Side-chain edits in a minibinder modeled against a Chromobacteriaceae hydrogenase

The target was a hydrogenase from Chromobacteriaceae, possibly a single domain of it.

Target sequence: MQRHIHPLSSQTIPEDCLASLLQHSRPPYCAEPGDGNLPLFTWTLGLPQQQLLTMLAELFPELANGLEPLPNTQYAHLLATTPVEFGDLVSMLCARCTPTSDSRYSEWLARVLAAASFGDRRLWENMELRNRKELDDLLATCFLPLYRDNSANLGWKHFLLAELAKSKKPDAPHPTQNQHDD

Starting minibinder sequence: MSSRARRRLRSLARSLGRASYIGVLAVAILILILGDDEDDEEKEELLKALAKAFASIRRSRRR

In silico complex, binder last:
């Protein structure tokens, strides 16, 4: 009989208890700790793990040799829960970005915006910006065509979802009445 | 590049602290998009602070 545990670790917090707490205390798209209730898939940004690690190494060169990937099966399960709408949203944002010297940076920011759009709060809150004006400034700088398309000045998460719905149907649905109230 | 954009970037970095994965990534990417040779030293300091915040977030994620 062997026990491979610290006095405080595996015997006191069984894996099934932790999974039960996460199921009962979170919505179906569970947020990651400290990320304002974002769904777990958003950690992947919708990327294969090798591409995510390449991005992180570009952003943080000093971490490049110290990044520890998740086991491939665990990462694949996270990625498999990505809604189809996430990829569509990333494509839409990439089509409406300000030209940059390196288009990879625009795509990475588009994926961050798309991930934040699946959170429970307003888009700027999910990105931990101070107010809507800071999000406006970000979008006017990095996604100017998108910024201009929001001529009715809708909330950004509402606007993005409305635009996504239009692009998925060749004929825009005939609105029964006001779309602003949804 | 622009001193106004640089001030906004610094303000964003300070307001985010080490709170979230998405916020840290957003600021780091913005630093690369808005890069300016005159800001190379400050840019590297900000990215190093963000790297420390990011590493802390990943360690707490082990479950």
């Amino acid at each position: 009989m062997q026990r491979h545990i610290h006095p405080l670790s595996s015997q006191t917090i069984p894996e099934d208890c932790l999974a039960s707490l996460l199921q009962h205390s979170r919505p179906p798209y569970c947020a990651e700790p400290g990320d304002g209730n974002l769904p777990l898939f958003t950690w992947t940004l919708g990327l294969p793990q090798q591409q995510l690690l390449t991005m992180l190494a570009e952003l943080f060169p000093e971490l490049a040799n110290g990044l520890e990937p998740l086991p491939n099966t665990q990462y694949a399960h996270l990625l498999a829960t990505t809604p189809v709408e996430f990829g569509d949203l990333v494509s839409m944002l990439c089509a409406r970005c300000t030209p940059t010297s390196d288009s990879r940076y625009s795509e990475w920011l588009a994926r961050v915006l798309a991930a934040a759009s699946f959170g429970d709060r307003r888009l700027w809150e999910n990105m931990e910006l101070r107010n809507r004006k800071e999000l406006d400034d970000l979008l006017a700088t990095c996604f100017l065509p998108l910024y201009r398309d929001n001529s009715a000045n809708l909330g950004w998460k509402h606007f993005l979802l409305a635009e996504l719905a239009k692009s998925k149907k060749p004929d825009a649905p005939h609105p029964t009445q006001n779309q602003h109230d949804d | 590049m622009s001193s106004r954009a640089r001030r906004r970037l610094r303000s964003l970095a300070r307001s985010l602290g080490r709170a979230s994965y998405i916020g840290v990534l957003a600021v780091a990417i913005l630093i690369l998009i808005l890069g300016d040779d005159e800001d190379d030293e400050e840019k590297e300091e900000l990215l190093k602070a963000l790297a420390k915040a990011f590493a802390s977030i990943r360690r707490s994620r082990r479950r």

All structures were computer models, and all binding outcomes were predictions drawn from them, not measurements.

The first variant examined Ile57→Leu in binder helix 3, where isoleucine grazed target Trp43. Predicted binding was essentially unaffected, and the starting design remained the baseline. The pose shifted, with Leu57 making no steady contact and binder Met1 reaching target Thr141. Position 57 probably contributed little in this design.

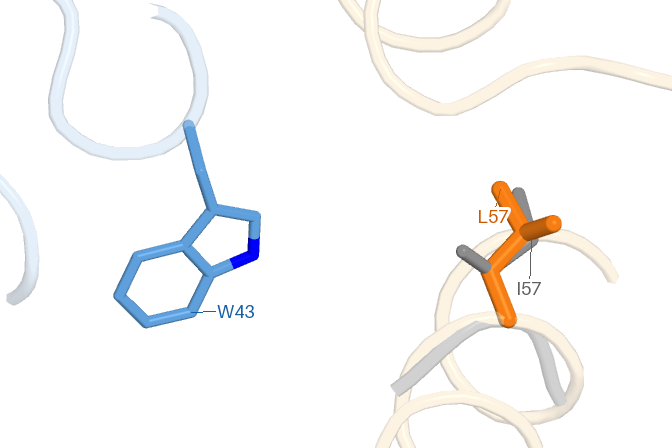
Ile57→Leu near target Trp43, with the old side chain in gray, the new one in orange and target residues in blue. Only one of the repeated predictions is pictured each time, with dashes for its possible hydrogen bonds; the text counts only contacts that most of the models share.

Ser20→Asp + Lys48→Ile + Ala51→Leu came next. Binder loop residue Ser20 lay against target Glu128; in helix 3, Lys48 brushed target Glu62 and Ala51 met target Phe60, Glu62 and Leu63. This variant was expected to bind far more weakly than the baseline. No reliable pose emerged. Repulsion between Asp20 and Glu128 or crowding at position 51 were plausible but unseparated causes.

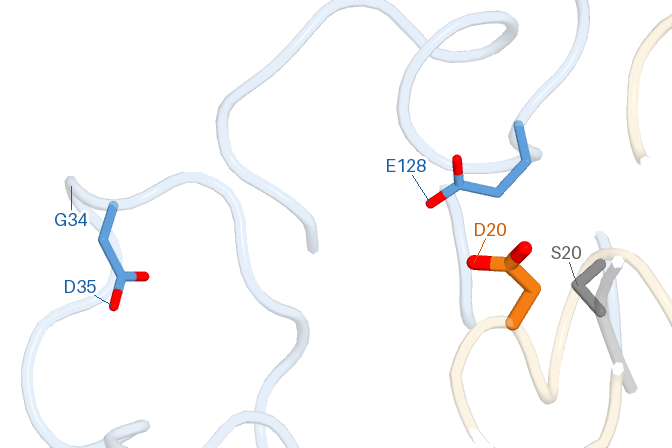
Ser20→Asp with target Gly34, Asp35 and Glu128.

Ser20→Ala + Ile29→Arg + Ala51→His changed two of the same positions along with helix 2 residue Ile29, which nestled among target Leu59, Tyr105, Trp108 and Leu109. Computationally, this binder compared very unfavorably with the baseline. It could not be placed with confidence. Burying a charge in that hydrophobic pocket would be costly, although the other edits may have contributed.

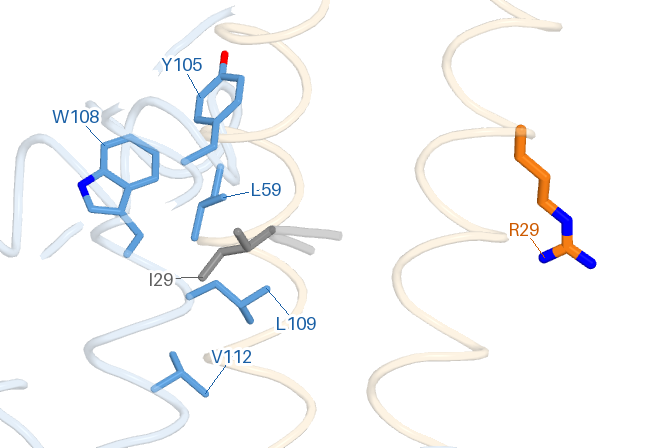
Ile29→Arg, overlaid on the earlier design's pose, with target Leu59, Tyr105, Trp108, Leu109 and Val112.

Phe54→Tyr added a hydroxyl to a helix 3 ring that rested on target Leu56, Phe60 and Leu63. The binder ended up with far better predicted binding and became the baseline. In a shifted pose, Tyr54 packed against target Trp43 and Leu67 and hydrogen-bonded to the Glu68 backbone. Binder Leu9 and Leu12 also gained packing on the target helix bearing Asp137, Leu138 and Cys142. The hydroxyl probably favored this arrangement by giving the ring a polar anchor.

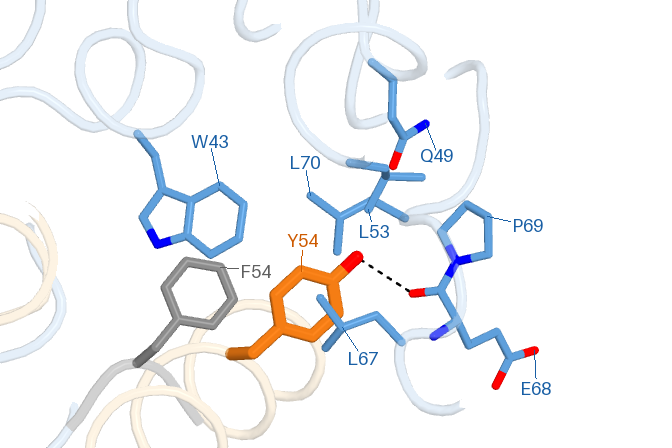
Phe54→Tyr, with the earlier binder overlaid on the variant's pose, near target Trp43, Leu67 and Glu68.

Ala28→Val was examined in helix 2, where alanine faced target Leu59 and Phe60. The edit diminished predicted binding. Valine touched the same residues, so the contacts did not explain the decline; a branched side chain may have fitted this close helical contact less well.

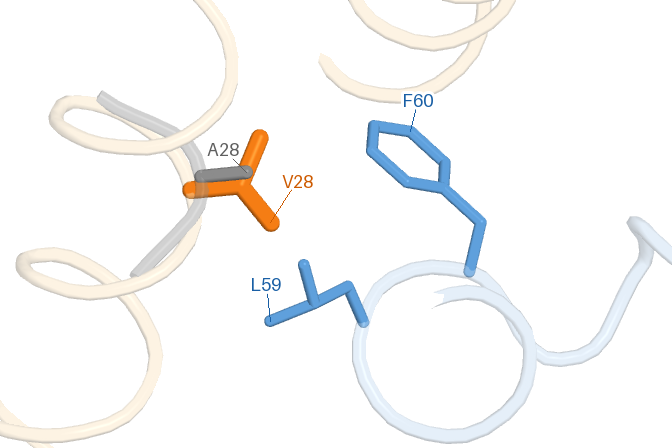
Ala28→Val against target Leu59 and Phe60.

Ala26→Arg replaced a helix 2 residue that only skimmed target Val112 and Met127. Binding was expected to be weaker than the baseline's. Arg26 hydrogen-bonded to the backbone of target Met127 and Glu128 and packed on Met127, Leu129 and Leu138. However, the pose shifted, and binder Arg8 and Leu9 lost packing on the target. Accommodating the long side chain apparently cost more than its contacts returned.

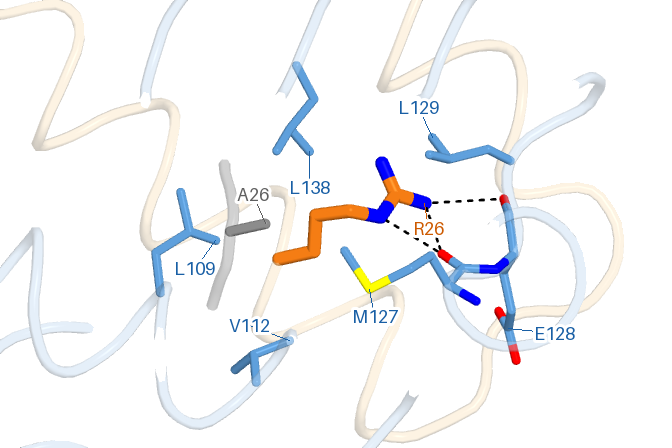
Ala26→Arg among target Val112, Met127, Glu128, Leu129 and Leu138.

Tyr21→Val + Leu32→His + Arg61→Ala spanned helices 2 and 3. Tyr21 had packed on target Trp43 and bonded to its backbone, Leu32 had contacted target Leu59 and Tyr105, and Arg61 had grazed target Gln74. Computationally, the variant bound more favorably than the baseline and replaced it, carrying all three edits forward. Val21 retained the Trp43 packing, His32 kept leucine's partners while adding a hydrogen bond to the target Glu58 backbone, and Ala61 settled against target Leu78. The binder's Gly23 backbone also bonded to target Glu128. These additions may have helped, but no single edit could be credited.

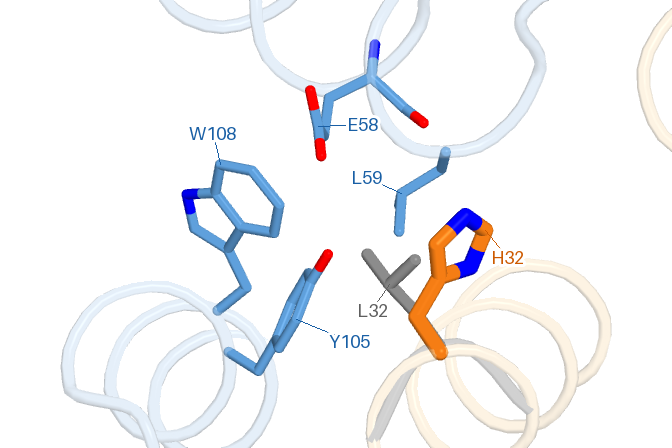
Leu32→His with target Glu58, Leu59, Tyr105 and Trp108.

Ile22→Leu + Leu30→Met + Ile33→Leu exchanged hydrophobic residues along helix 2. Ile22 had touched target Leu38, Val112 and Met127, Leu30 target Leu138, and Ile33 target Tyr105. The binder ended up far worse in predicted binding. Leu22 traded Met127 for target Thr42, Ala115 and Ala116, while Met30 and Leu33 kept their partners. The hydrogen bonds from binder Gly23 and His32 disappeared, suggesting that altered side-chain shapes had unsettled the helix's fit.

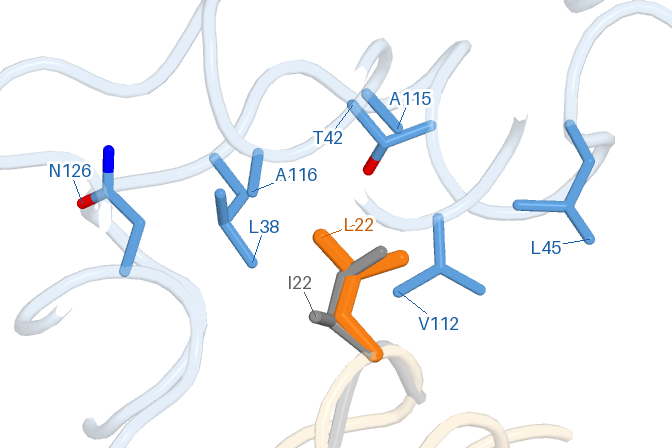
Ile22→Leu, within the three-edit variant, near target Leu38, Thr42, Val112, Ala115 and Ala116.

Ile22→Leu was then examined alone, at the site bordered by target Leu38, Val112 and Met127. Predicted binding was essentially unchanged, and the edit was not kept. Leucine exchanged Met127 for target Ala115 and Ala116, and the binder's Gly23 bond was again lost. The preceding decline therefore probably required the edit at position 30, 33 or both.

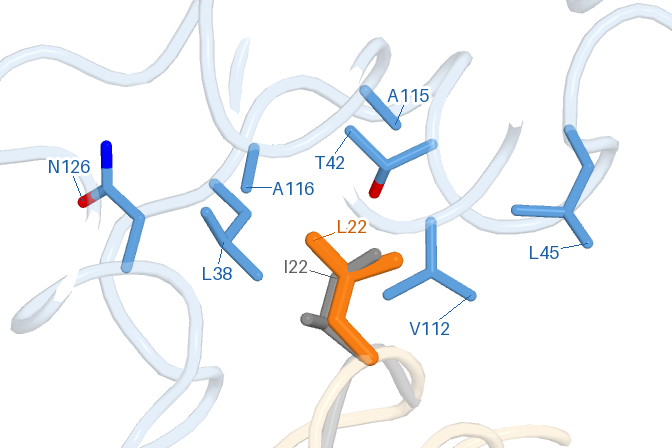
Ile22→Leu alone, near target Leu38, Val112, Ala115 and Ala116.

Ala26→Arg was repeated on the current baseline, where alanine still made only glancing contact with target Val112 and Met127. Expected binding was far weaker than the baseline's. Arginine made the same contacts as before, but binder Gly17 and Gly23 lost hydrogen bonds to target Glu128, and His32 lost its bond to target Glu58. Its bulk again appeared to disturb interactions elsewhere.

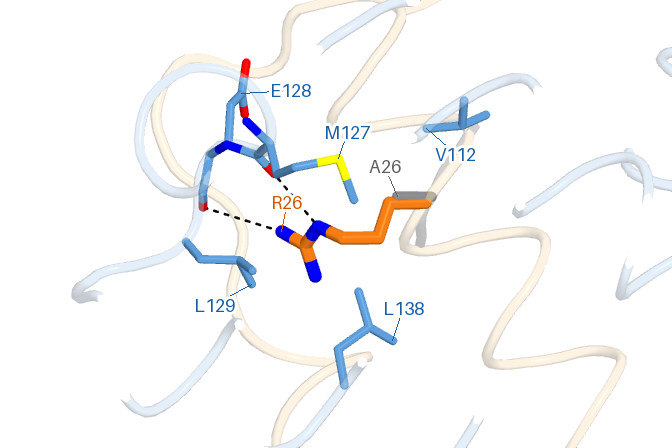
Ala26→Arg with target Val112, Met127, Glu128, Leu129 and Leu138.

Arg4→Glu + Ala26→Arg + Lys48→Arg combined that lightly touching position with two, in helices 1 and 3, that lacked steady target contact. Computationally, this binder compared unfavorably with the baseline. Glu4 remained free, Arg48 reached target Glu62, and Arg26 again engaged the target's Met127 to Leu129 segment. The pose shifted, and binder Leu9 and Leu12 lost packing. Given its earlier behavior, Arg26 was the likeliest cause.

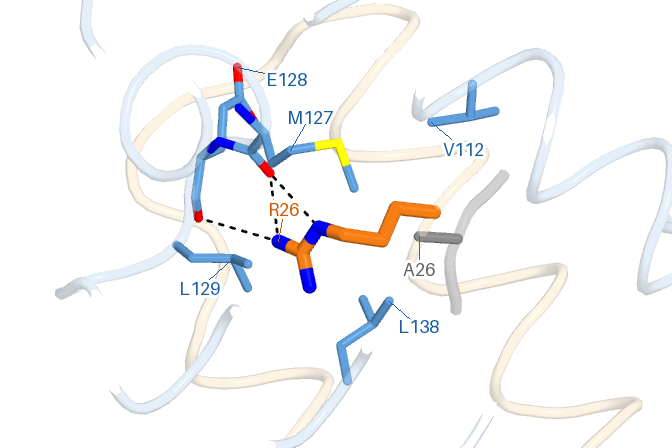
Ala26→Arg, within the three-edit variant, near target Met127, Glu128, Leu129 and Leu138.

Leu16→Glu + His32→Ala + Arg58→Ala altered three contacting residues. Binder loop residue Leu16 lay on target Leu129, and His32 engaged target Glu58, Leu59 and Tyr105. Helix 3 residue Arg58 bonded to the backbone of target Glu68 and Pro69 and packed on Leu70. The binder ended up with far worse predicted binding. The model found no dependable pose, plausibly because a nonpolar contact became charged while two hydrogen-bonding side chains were removed.

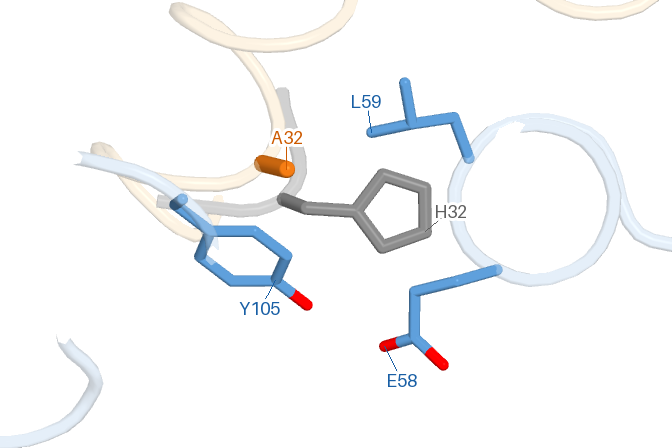
His32→Ala with target Glu58, Leu59 and Tyr105.

Arg8→Tyr was examined in helix 1, where arginine lay against target Asp137. Predicted binding was greatly diminished. Tyr8 touched target Glu134 and Asp137, but binder Leu9 lost target Cys142, and Leu12 lost Asp137 and Leu138. A rigid, neutral ring probably suited this acidic surface less well than a flexible, positive side chain.

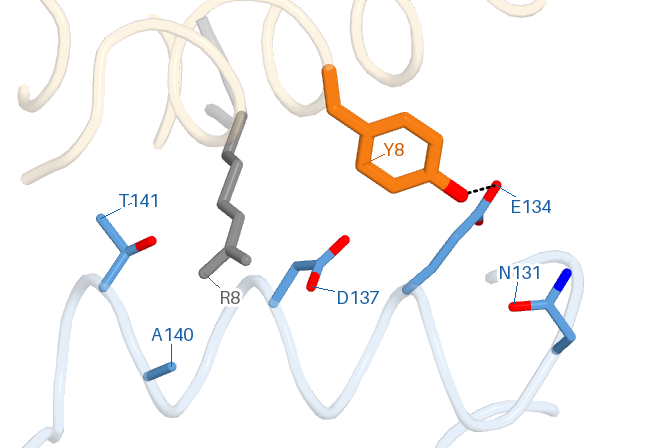
Arg8→Tyr near target Asn131, Glu134, Asp137 and Thr141.

Gly17→Arg + Arg58→Ser + Arg59→Tyr affected the binder's loop and helix 3. Gly17 had shared a backbone hydrogen bond with target Glu128, Arg58 had held the target's Glu68 to Leu70 loop, and Arg59 had formed a salt bridge with target Glu32. Binding was expected to be weaker than the baseline's. Arg17 kept the backbone bond but approached the like-charged target Arg130. Ser58 scarcely reached Leu70, and Tyr59 had no steady partner. Any of these changes could have contributed.

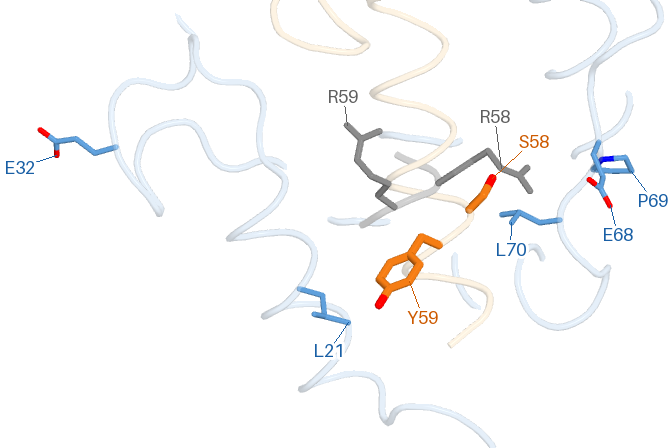
Arg58→Ser and Arg59→Tyr near target Glu32, Glu68, Pro69 and Leu70.

Ile29→Trp enlarged the helix 2 residue enclosed by target Leu59, Tyr105, Trp108 and Leu109. Computationally, the variant bound far less favorably than the baseline. No trustworthy pose was obtained, suggesting that the indole ring, though hydrophobic, was too large for the pocket.

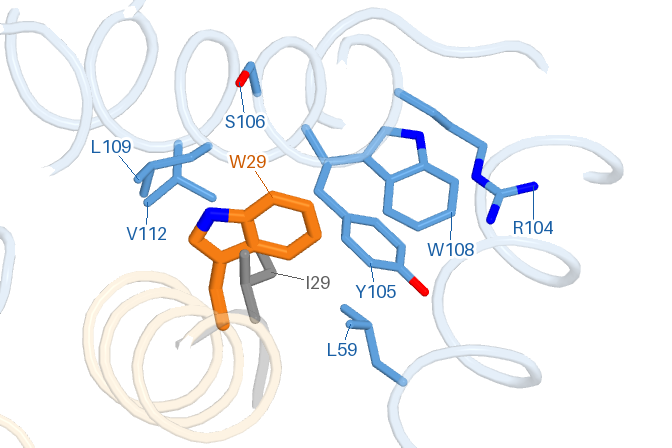
Ile29→Trp among target Leu59, Tyr105, Trp108, Leu109 and Val112.

Ala19→Arg + Ile29→Leu + Leu30→Val changed the same pocket residue, its neighbor on target Leu138, and a loop residue whose backbone bonded to target Glu128. The binder ended up far worse in predicted binding. All three positions kept their partners, so local contacts did not explain the result. Binder Leu9 and Leu12 lost some packing, although Arg8 gained a salt bridge with target Asp137. Small shape changes in helix 2 may have been transmitted to helix 1.

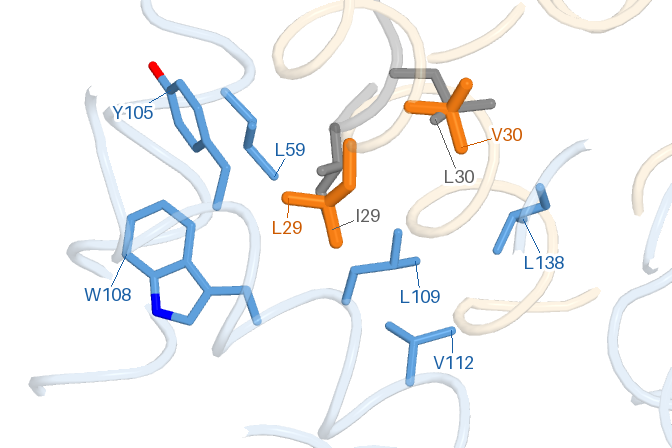
Ile29→Leu and Leu30→Val with target Leu59, Tyr105, Trp108, Leu109 and Leu138.

Lys52→Arg was examined at a helix 3 position with no steady target contact. Predicted binding was about the same, and the baseline was retained. Arginine also found no partner, as might be expected of a charge-preserving edit outside the interface.

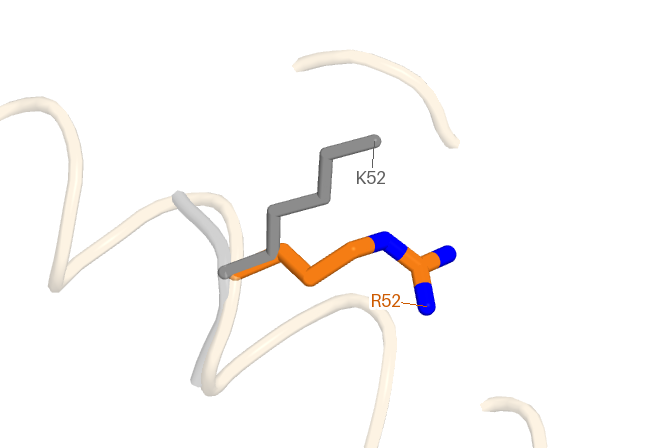
Lys52→Arg, with no target residue near enough to be drawn.

Lys48→Arg, alone this time, changed another helix 3 lysine without a lasting target partner. Expected binding was on par with the baseline's, and the edit was not kept. Arg48 made no steady contact, so it was unlikely to explain the decline seen when it accompanied Glu4 and Arg26.

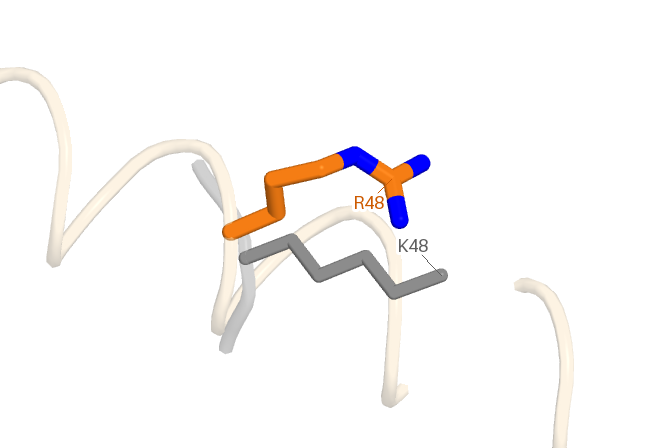
Lys48→Arg, with no target residue close enough to appear.

The best design overall carried Tyr21→Val + Leu32→His + Phe54→Tyr + Arg61→Ala. Its interface was modeled with confidence, and its predicted binding was far better than the starting design's.

Final sequence: MSSRARRRLRSLARSLGRASVIGVLAVAILIHILGDDEDDEEKEELLKALAKAYASIRRSARR

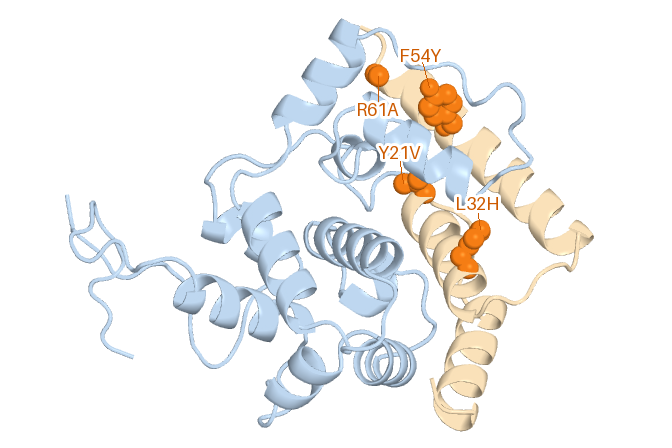
The final complex, with the target in pale blue, the binder in pale orange and side chains differing from the start as orange spheres.

The predictions favored a closely fitted hydrophobic face on binder helix 2: Ile29 in the pocket formed by target Leu59, Tyr105, Trp108 and Leu109, isoleucine or leucine at position 22, and small alanines at 26 and 28. Leu30 and Ile33 were best left in place, although neither was tested alone. Leu9 and Leu12 in helix 1, and Leu47 and Leu50 in helix 3, extended the nonpolar packing.

Around this core, the models favored side chains that both packed and hydrogen-bonded to the target backbone. The clearest was binder Tyr54, while His32 and Arg58 were supported only by combined edits, as were Val21 and Ala61. The preferred design also kept binder Arg8 and Arg59 beside target Asp137 and Glu32, and the binder loop from Gly17 to Ser20 bonded to target Glu128. The predictions argued against arginine at binder position 26, valine at 28, tryptophan or probably a charge at 29, and tyrosine at 8. Added contacts tended not to help when they displaced existing ones, and conservative edits outside the interface made little difference.